The target is a STAS/SEC14 domain-containing protein from Xanthomonadales.

Target sequence: MSGPYSISFDYRHGELRAHVKGESSMANTVAYWDEIADQIDRLKPLSLLLVDEFSGPPLTADDWMKLVESMNGKGLEALRIAHVKPHGLEKIEFCEIFAKEAGLDARVFTDVRVAELWLRHGERQLPDAPPRRKEAASPEPDKARDKRG

Starting minibinder sequence: HRREGLTREEREEEEREEEEYRRRRRLRNAAELLEERMEEALAQVTDPENRAEIQELLRQLRELKRQVDTGELEPLREEFFQIVAQFSEILSR

The predicted pose of the binder on its target:
Amino acid sequence: MSGPYSISFDYRHGELRAHVKGESSMANTVAYWDEIADQIDRLKPLSLLLVDEFSGPPLTADDWMKLVESMNGKGLEALRIAHVKPHGLEKIEFCEIFAKEAGLDARVFTDVRVAELWLRHGERQLPDAPPRRKEAASPEPDKARDKRG
Amino acid sequence: HRREGLTREEREEEEREEEEYRRRRRLRNAAELLEERMEEALAQVTDPENRAEIQELLRQLRELKRQVDTGELEPLREEFFQIVAQFSEILSR
Repeated sequence: MSGPYSISFDYRHGELRAHVKGESSMANTVAYWDEIADQIDRLKPLSLLLVDEFSGPPLTADDWMKLVESMNGKGLEALRIAHVKPHGLEKIEFCEIFAKEAGLDARVFTDVRVAELWLRHGERQLPDAPPRRKEAASPEPDKARDKRG
Repeated sequence: HRREGLTREEREEEEREEEEYRRRRRLRNAAELLEERMEEALAQVTDPENRAEIQELLRQLRELKRQVDTGELEPLREEFFQIVAQFSEILSR
């Protein structure tokens, strides 16, 4: 079977852009994320814009968990990640859950322009830009329940 | 005034506490998102048995959320992933 996916990269001014096309599978997804991780290691970008045009069945929750765990320590923690899936957003529904649990500053979108605005909007260094000045007392549960970034 | 620096041991303890707080926050945030997805799924799933299983998972998730600040982090994290896996299995039926 010839290369089952294609990926292209563009990099300028700290933003890495990746555009992937092909058939969805766990093997292909791992492979293209490995290529992205290699670019992150070489270029040290501040942000990633992934345009995901994979087609076919979604990855399972177990696949997403394994994928996110495999990316631990590969530099994704230092950048803001916009994952754009123009068609079939429901096919990445567990991606954001596992990314959030791993502490990644990652969001999913259907519209590249919205994703670009989000990437440019604020700080690109830390996932949580606003410093949380808790009272000096022990950290009691913060009742701010809607803590979306 | 704040001239005195923390001892090395005090600094290390503060770093551990801050890291633990971040990890608990991450788990809470992920659990809140999963809760939203389960509630959305209940609006669409019609099979009574599948609905009952999702409702039981939702109850377990809410109990996990109550423990996230005080419980043992790694067992809670493992429980979270088990809940996700079971929810995913129900949706694949």

All structures and changes in binding described here are computed predictions, not measurements.

## Round 1: position 8

Variant Arg8 to Pro on the binder; predicted affinity matched to the running best, the starting design. Neither side chain makes steady contact with the target from this position in helix 1. Although the pose shifts, the loss of the charge appears unimportant, and Arg8 stays.

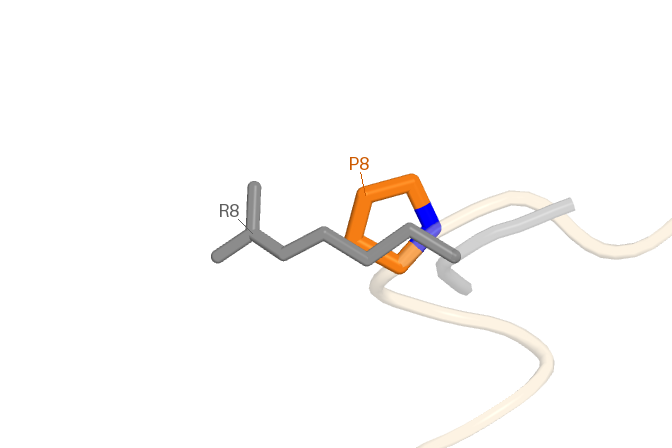
Arg8 to Pro, with the old binder laid onto the new pose and no target residue near enough to draw; close-ups show old side chains in gray, new ones in orange and target residues in blue. Only one of the repeated predictions is pictured each time, with dashes for its possible hydrogen bonds; the text goes by what most predictions agree on, which may be fewer bonds.

## Round 2: position 21

Computed for Tyr21 to His: essentially unaltered binding to the target. The pose moves, but neither ring on helix 1 finds a steady partner, so there is little at the interface to gain or lose. The binder keeps Tyr21.

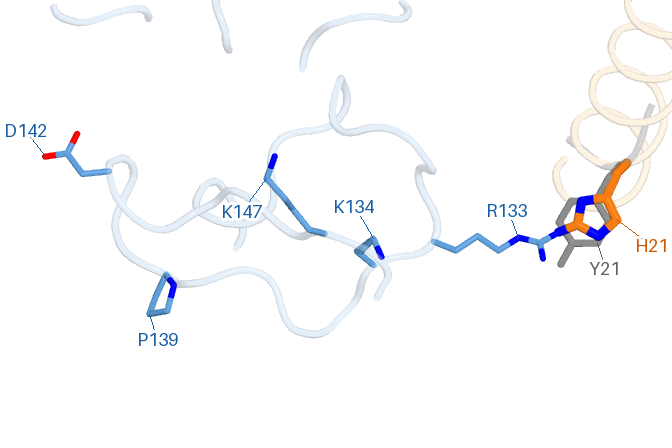
Tyr21 to His, with target Arg133, Lys134, Pro139, Asp142 and Lys147.

## Round 3: positions 25 and 26

The affinity of the variant combining Arg25 to Gln and Arg26 to Ala probably rises above the running best. In helix 1, Arg25 forms a salt bridge with target Asp128, whereas Gln25 rests against the target's loop residue Pro127. Arg26 lies against target Glu101 and Gly103, while Ala26 retains only Glu101. As the pose shifts, binder Tyr21 reaches target Asp128 and binder Asn29 loosens its contact with target Lys100.

Shorter, uncharged side chains may let the helix settle more comfortably, even at the cost of a salt bridge, but the two contributions cannot be separated. Both replacements enter the running best.

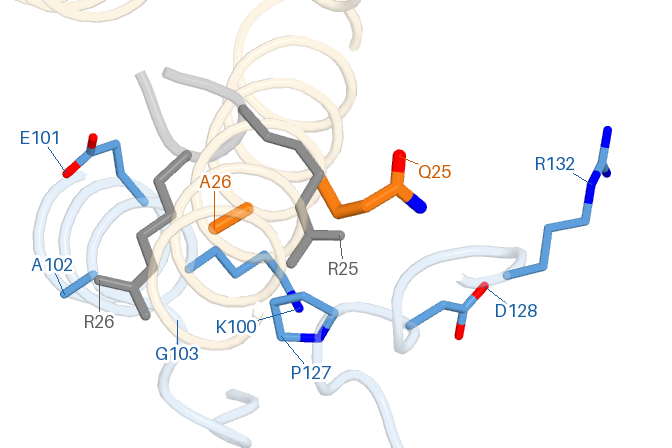
Arg25 to Gln and Arg26 to Ala, with target Lys100 through Gly103, Pro127, Asp128 and Arg132.

## Round 4: position 21

With Tyr21 to Ala in place, predicted binding stays level. In the running best, the tyrosine now lies along the target from Asp128 to Pro131. Alanine gives up these contacts, and binder Gln25 leaves target Pro127 in the shifted pose. This stretch of the target therefore seems to contribute little. The replacement is not kept.

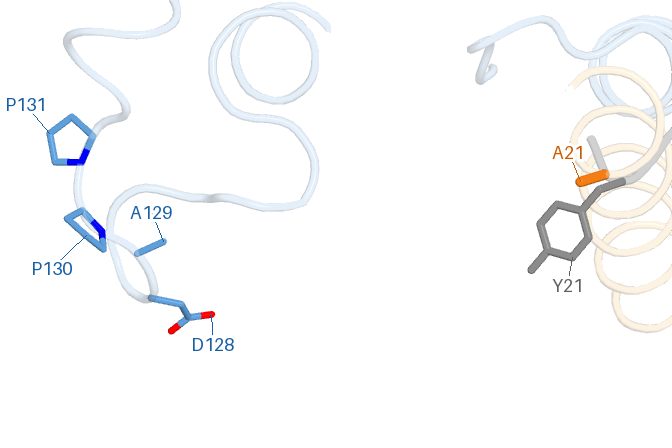
Tyr21 to Ala, with target Asp128, Ala129, Pro130 and Pro131.

## Round 5: positions 22 and 26

Where Arg22 to Phe and Ala26 to Gln are made, this binder's predicted affinity slips. Arg22, in helix 1, only grazes target Pro127 and Asp128, and Phe22 has no steady partner. Gln26 meets target Gly103 instead of the Glu101 touched by alanine. The pose changes, and binder Tyr21 leaves target Asp128. A longer side chain at position 26 may fit less well, which would agree with round 3, but the phenylalanine could also be responsible. Both replacements are discarded.

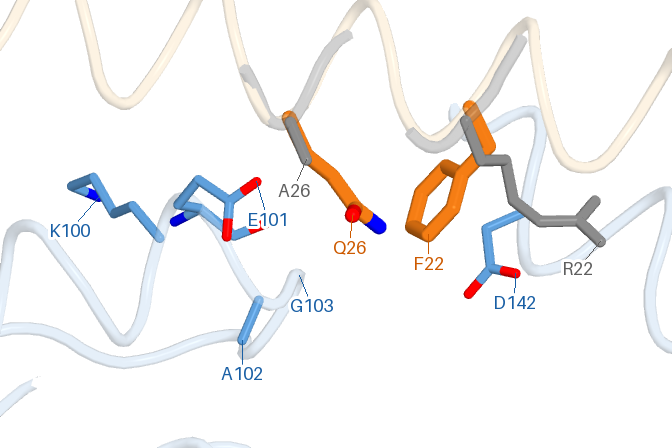
Arg22 to Phe and Ala26 to Gln, with the old binder laid onto the new pose, near target Lys100 through Gly103 and Asp142.

## Round 6: positions 22 and 30

Variant Arg22 to Lys with Ala30 to Leu on the binder; predicted affinity sharply decreased relative to the running best. The variant cannot be placed on the target with confidence. Lysine preserves the charge at a marginal position, whereas leucine adds bulk where the methyl group of Ala30, in helix 1, sits against target Lys100 and Glu101. Crowding at position 30 is the likelier cause, though this pair does not isolate it. Neither replacement is retained.

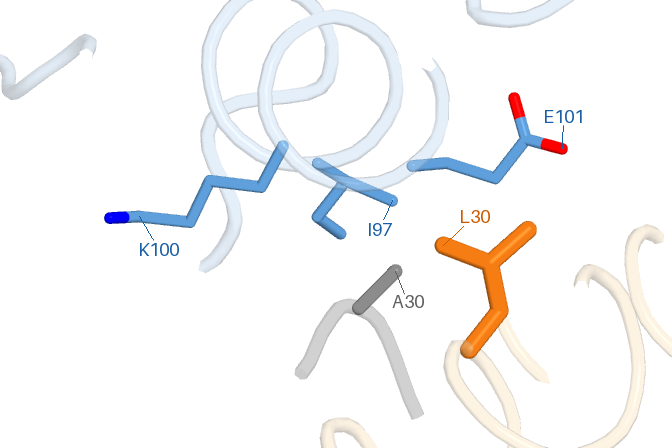
Ala30 to Leu, with target Ile97, Lys100 and Glu101.

## Round 7: position 30

Computed for Ala30 to Gln: much weaker binding to the target. Again, no reliable pose emerges. Glutamine could in principle hydrogen-bond to target Lys100 or Glu101, but it needs far more room than the alanine nestled against them. With both a polar and a nonpolar replacement faring poorly, size looks like the constraint. Ala30 stays.

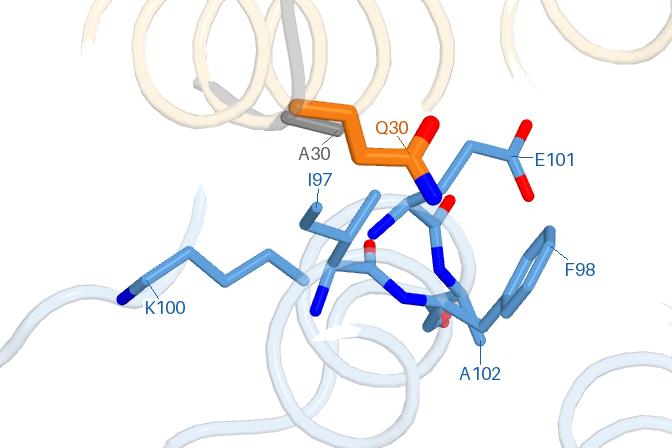
Ala30 to Gln, with the variant laid onto the earlier design's pose, near target Ile97, Phe98, Lys100, Glu101 and Ala102.

## Round 8: position 88

The Ser88 to Met variant's affinity probably stays level with the running best. From helix 3, serine touches target Phe94, while the longer methionine also reaches Ala61 and Phe98. In the shifted pose, binder Leu91 gains contact with target Phe94, and binder Tyr21 leaves target Ala129 through Pro131. Methionine suits this hydrophobic surface chemically, and the contacts do not explain the absence of a gain. Ser88 is retained.

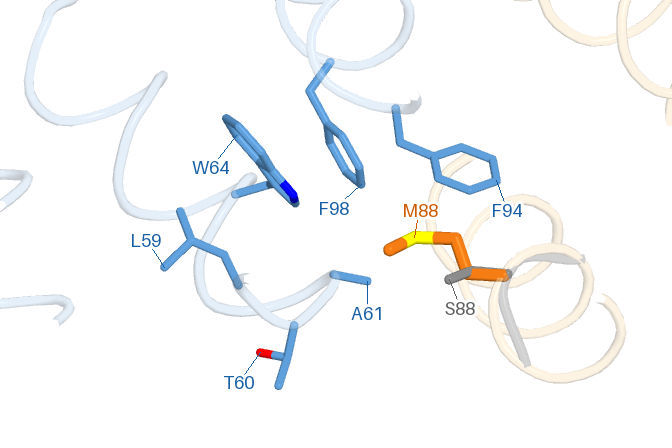
Ser88 to Met, with the old binder laid onto the new pose, near target Leu59, Thr60, Ala61, Trp64, Phe94 and Phe98.

## Round 9: positions 27 and 87

With Leu27 to Arg and Phe87 to Ser in place, predicted binding falls. Leu27, in helix 1, only brushes target Glu101, whereas Arg27 forms a salt bridge with it. Binder Arg77 meanwhile exchanges its own bridge to target Glu101 for one to Glu69. In helix 3, Ser87 still touches target Phe94 but offers far less surface than phenylalanine. The pose shifts, bringing binder Leu34 onto target Phe94 and taking binder Tyr21 off target Asp128.

The new salt bridge may merely displace an existing one, and the lost ring may also matter, so neither replacement can be singled out. Both are dropped.

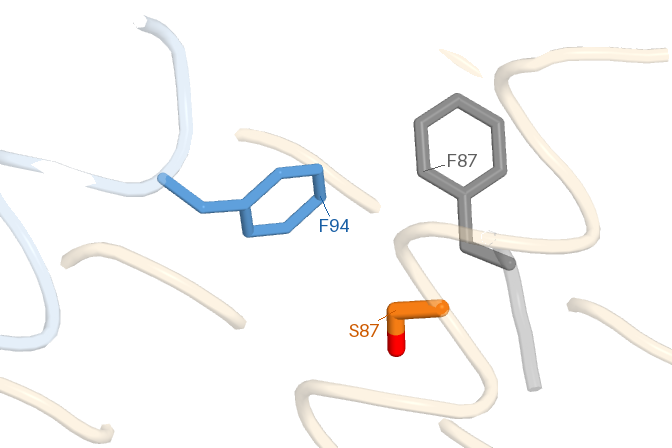
Phe87 to Ser, with target Phe94.

## Round 10: position 29

Where Asn29 to Asp is made, this binder's predicted affinity is preserved. Asn29, in helix 1, makes glancing contact with target Lys100 and Gln125. Aspartate could complement the lysine's charge, but it only skims that residue and forms no salt bridge. Binder Tyr21 loses target Asp128 through Pro130 as the pose moves, again at no evident cost. Asn29 stays.

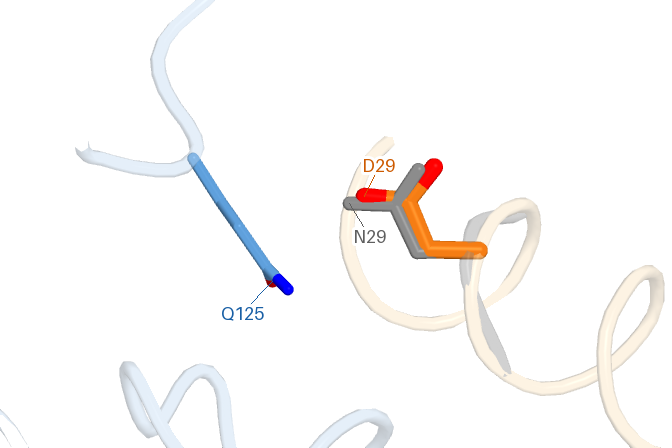
Asn29 to Asp, with target Gln125.

## Round 11: positions 14 and 25

Variant Glu14 to Arg with Gln25 to Met on the binder; predicted affinity matched to the running best. Glu14, in helix 1, has no steady partner, while Arg14 lies against target Arg132, a pairing of like charges. Met25 trades the glutamine's contact with target Pro127 for a light touch on Leu126. The pose shifts and binder Tyr21 leaves target Asp128. These peripheral contacts seem to matter little, and neither replacement is adopted.

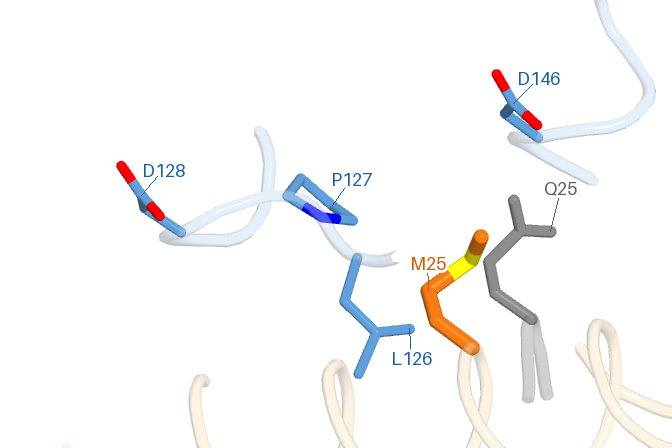
Gln25 to Met, with target Leu126, Pro127, Asp128 and Asp146.

## Round 12: position 44

Computed for Gln44 to Phe: tighter binding to the target. Gln44, in helix 1, makes no steady contact, but phenylalanine lies against the target's loop residues Lys91 and Ile92. With the accompanying change in pose, binder Arg37, Phe87 and Leu91 also meet target Ile92, while binder Leu34 leaves target Ile97.

An aromatic ring is well suited to cover an isoleucine and the aliphatic stem of a lysine. The gain plausibly comes from extending the hydrophobic interface around this loop. Phe44 joins Gln25 and Ala26 in the running best.

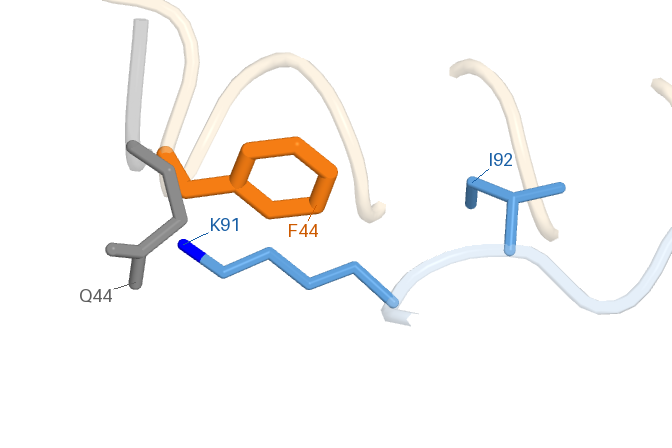
Gln44 to Phe, with target Lys91 and Ile92.

## Round 13: positions 33 and 81

The affinity of the variant combining Leu33 to Ile and Phe81 to Met probably sinks below the running best. Leu33, in helix 1, fits against target Glu96, Ile97 and Lys100, while isoleucine, which branches nearer the backbone, only grazes Ile97 and Lys100. In helix 3, Met81 keeps the phenylalanine's partners, target Met65, Phe98 and Glu101, but lacks its rigid aromatic face. Either replacement could loosen the fit, suggesting that shape matters as well as hydrophobicity. Neither is kept.

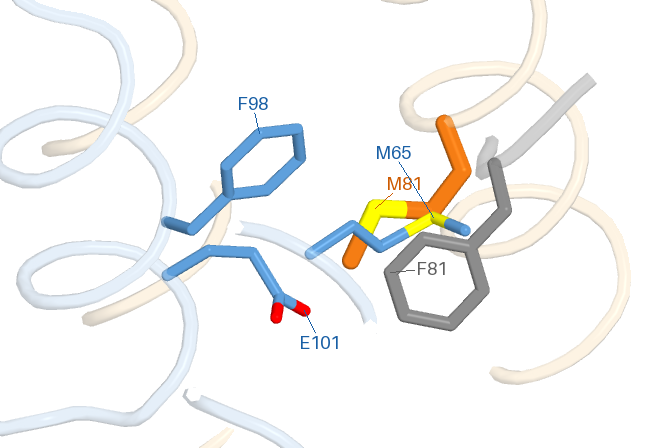
Phe81 to Met, with target Met65, Phe98 and Glu101.

## Round 14: position 25

With Gln25 to Phe in place, predicted binding stays level. Glutamine now makes only faint contact with target Pro127, whereas phenylalanine spreads across Gln125, Leu126 and Pro127 in a shifted pose. As in round 11, a more hydrophobic residue here brings no clear benefit, perhaps because this part of the target is too mobile to give firm support. Gln25 remains.

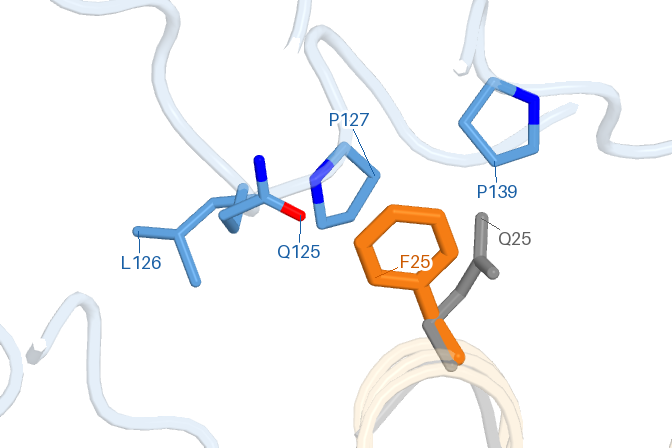
Gln25 to Phe, with the old binder laid onto the new pose, near target Gln125, Leu126, Pro127 and Pro139.

## Round 15: position 80

Where Phe80 to Asn is made, this binder's predicted affinity drops steeply. Phe80 extends from helix 3 onto target Ile97 and Glu101, and without it the binding pose becomes uncertain. A small polar amide presumably cannot replace the ring's hydrophobic cover of target Ile97, and it may also weaken packing between the binder's helices. Phe80 is retained.

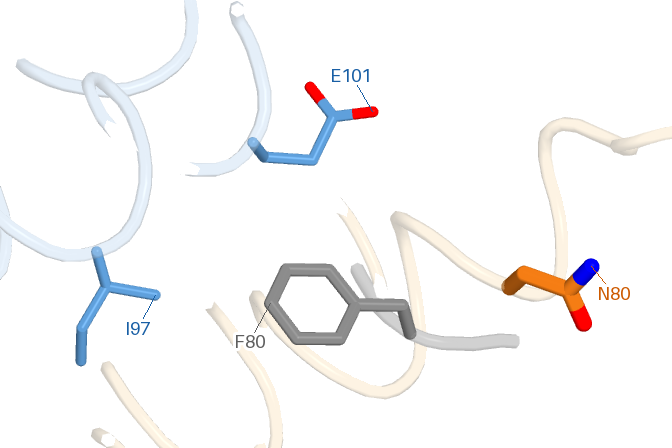
Phe80 to Asn, with the variant laid onto the earlier design's pose, near target Ile97 and Glu101.

## Round 16: position 30

Variant Ala30 to Val on the binder; predicted affinity greatly decreased relative to the running best. Valine still touches target Lys100 and Glu101, but the pose shifts and contacts break along helix 1. Binder Ala26 leaves target Glu101, binder Arg37 loses its salt bridge to target Glu96, and binder Phe44 leaves target Ile92. Even this modest enlargement appears to wedge the helix away, consistent with the leucine and glutamine variants. Ala30 stays.

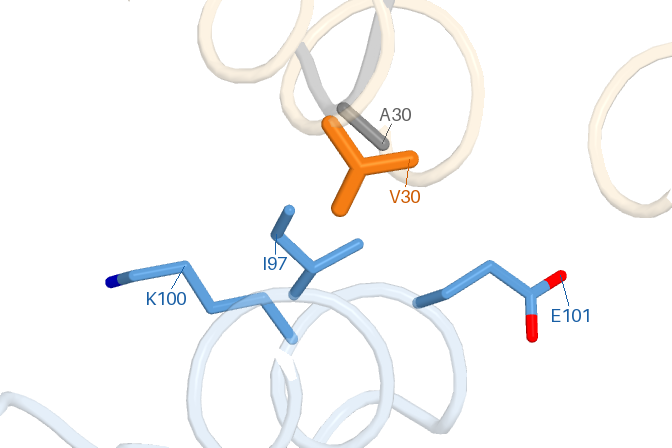
Ala30 to Val, with the old binder laid onto the new pose, near target Ile97, Lys100 and Glu101.

## Round 17: position 87

Computed for Phe87 to Thr: essentially unaltered binding to the target. The ring contacts target Ile92 and Phe94, whereas threonine only brushes Ile92. In the shifted pose, binder Phe44 leaves target Ile92 and binder Leu91 leaves target Phe94, while binder Leu34 regains target Ile97. The contacts do not readily explain this tolerance, which cautions against blaming the loss in round 9 on the missing ring alone. The replacement is not carried forward.

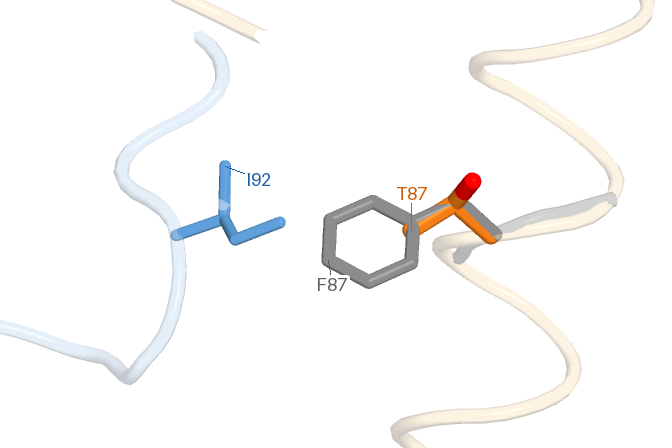
Phe87 to Thr, with the old binder laid onto the new pose, near target Ile92.

## Final design

The best design carries Arg25 to Gln, Arg26 to Ala and Gln44 to Phe. It is predicted to bind far better than the starting design, and its interface is modelled with confidence.

Final sequence: HRREGLTREEREEEEREEEEYRRRQALRNAAELLEERMEEALAFVTDPENRAEIQELLRQLRELKRQVDTGELEPLREEFFQIVAQFSEILSR

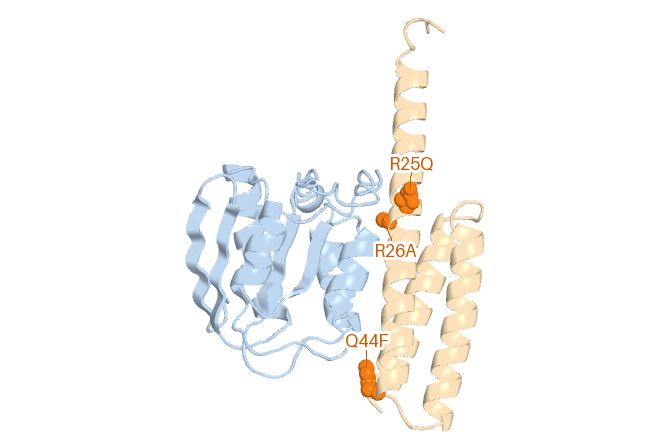
The whole final complex, with the target in pale blue, the binder in pale orange and side chains that differ from the start as orange spheres.

## What the predictions favor

The predictions favor a binder whose helices 1 and 3 cover the target's helical surface from Phe94 to Glu101, together with Met65 and the loop at Lys91 and Ile92. Helix 3 supplies a largely hydrophobic face. Its Phe80 covers target Ile97 and Glu101, its Phe81 meets target Met65, Phe98 and Glu101, and its Val84 meets target Phe94 and Phe98. Binder Phe87, Ser88 and Leu91 surround target Phe94, with threonine tolerated at position 87 and methionine at 88.

On helix 1, the predictions favor alanine at position 30, leucine at 33 and an aromatic ring at 44 against the target's loop. Alanine is also preferred at position 26, although the evidence there and at 33 comes from paired replacements. Binder Arg37 and Arg77 add salt bridges to target Glu96 and Glu101, respectively.

The clearest things to avoid are added bulk at binder position 30 and a small polar residue at 80. The replacements tried at binder positions 8, 14, 21 and 29, and hydrophobic ones at 25, bring no predicted gain, and contacts with the target from Gln125 onward appear largely dispensable.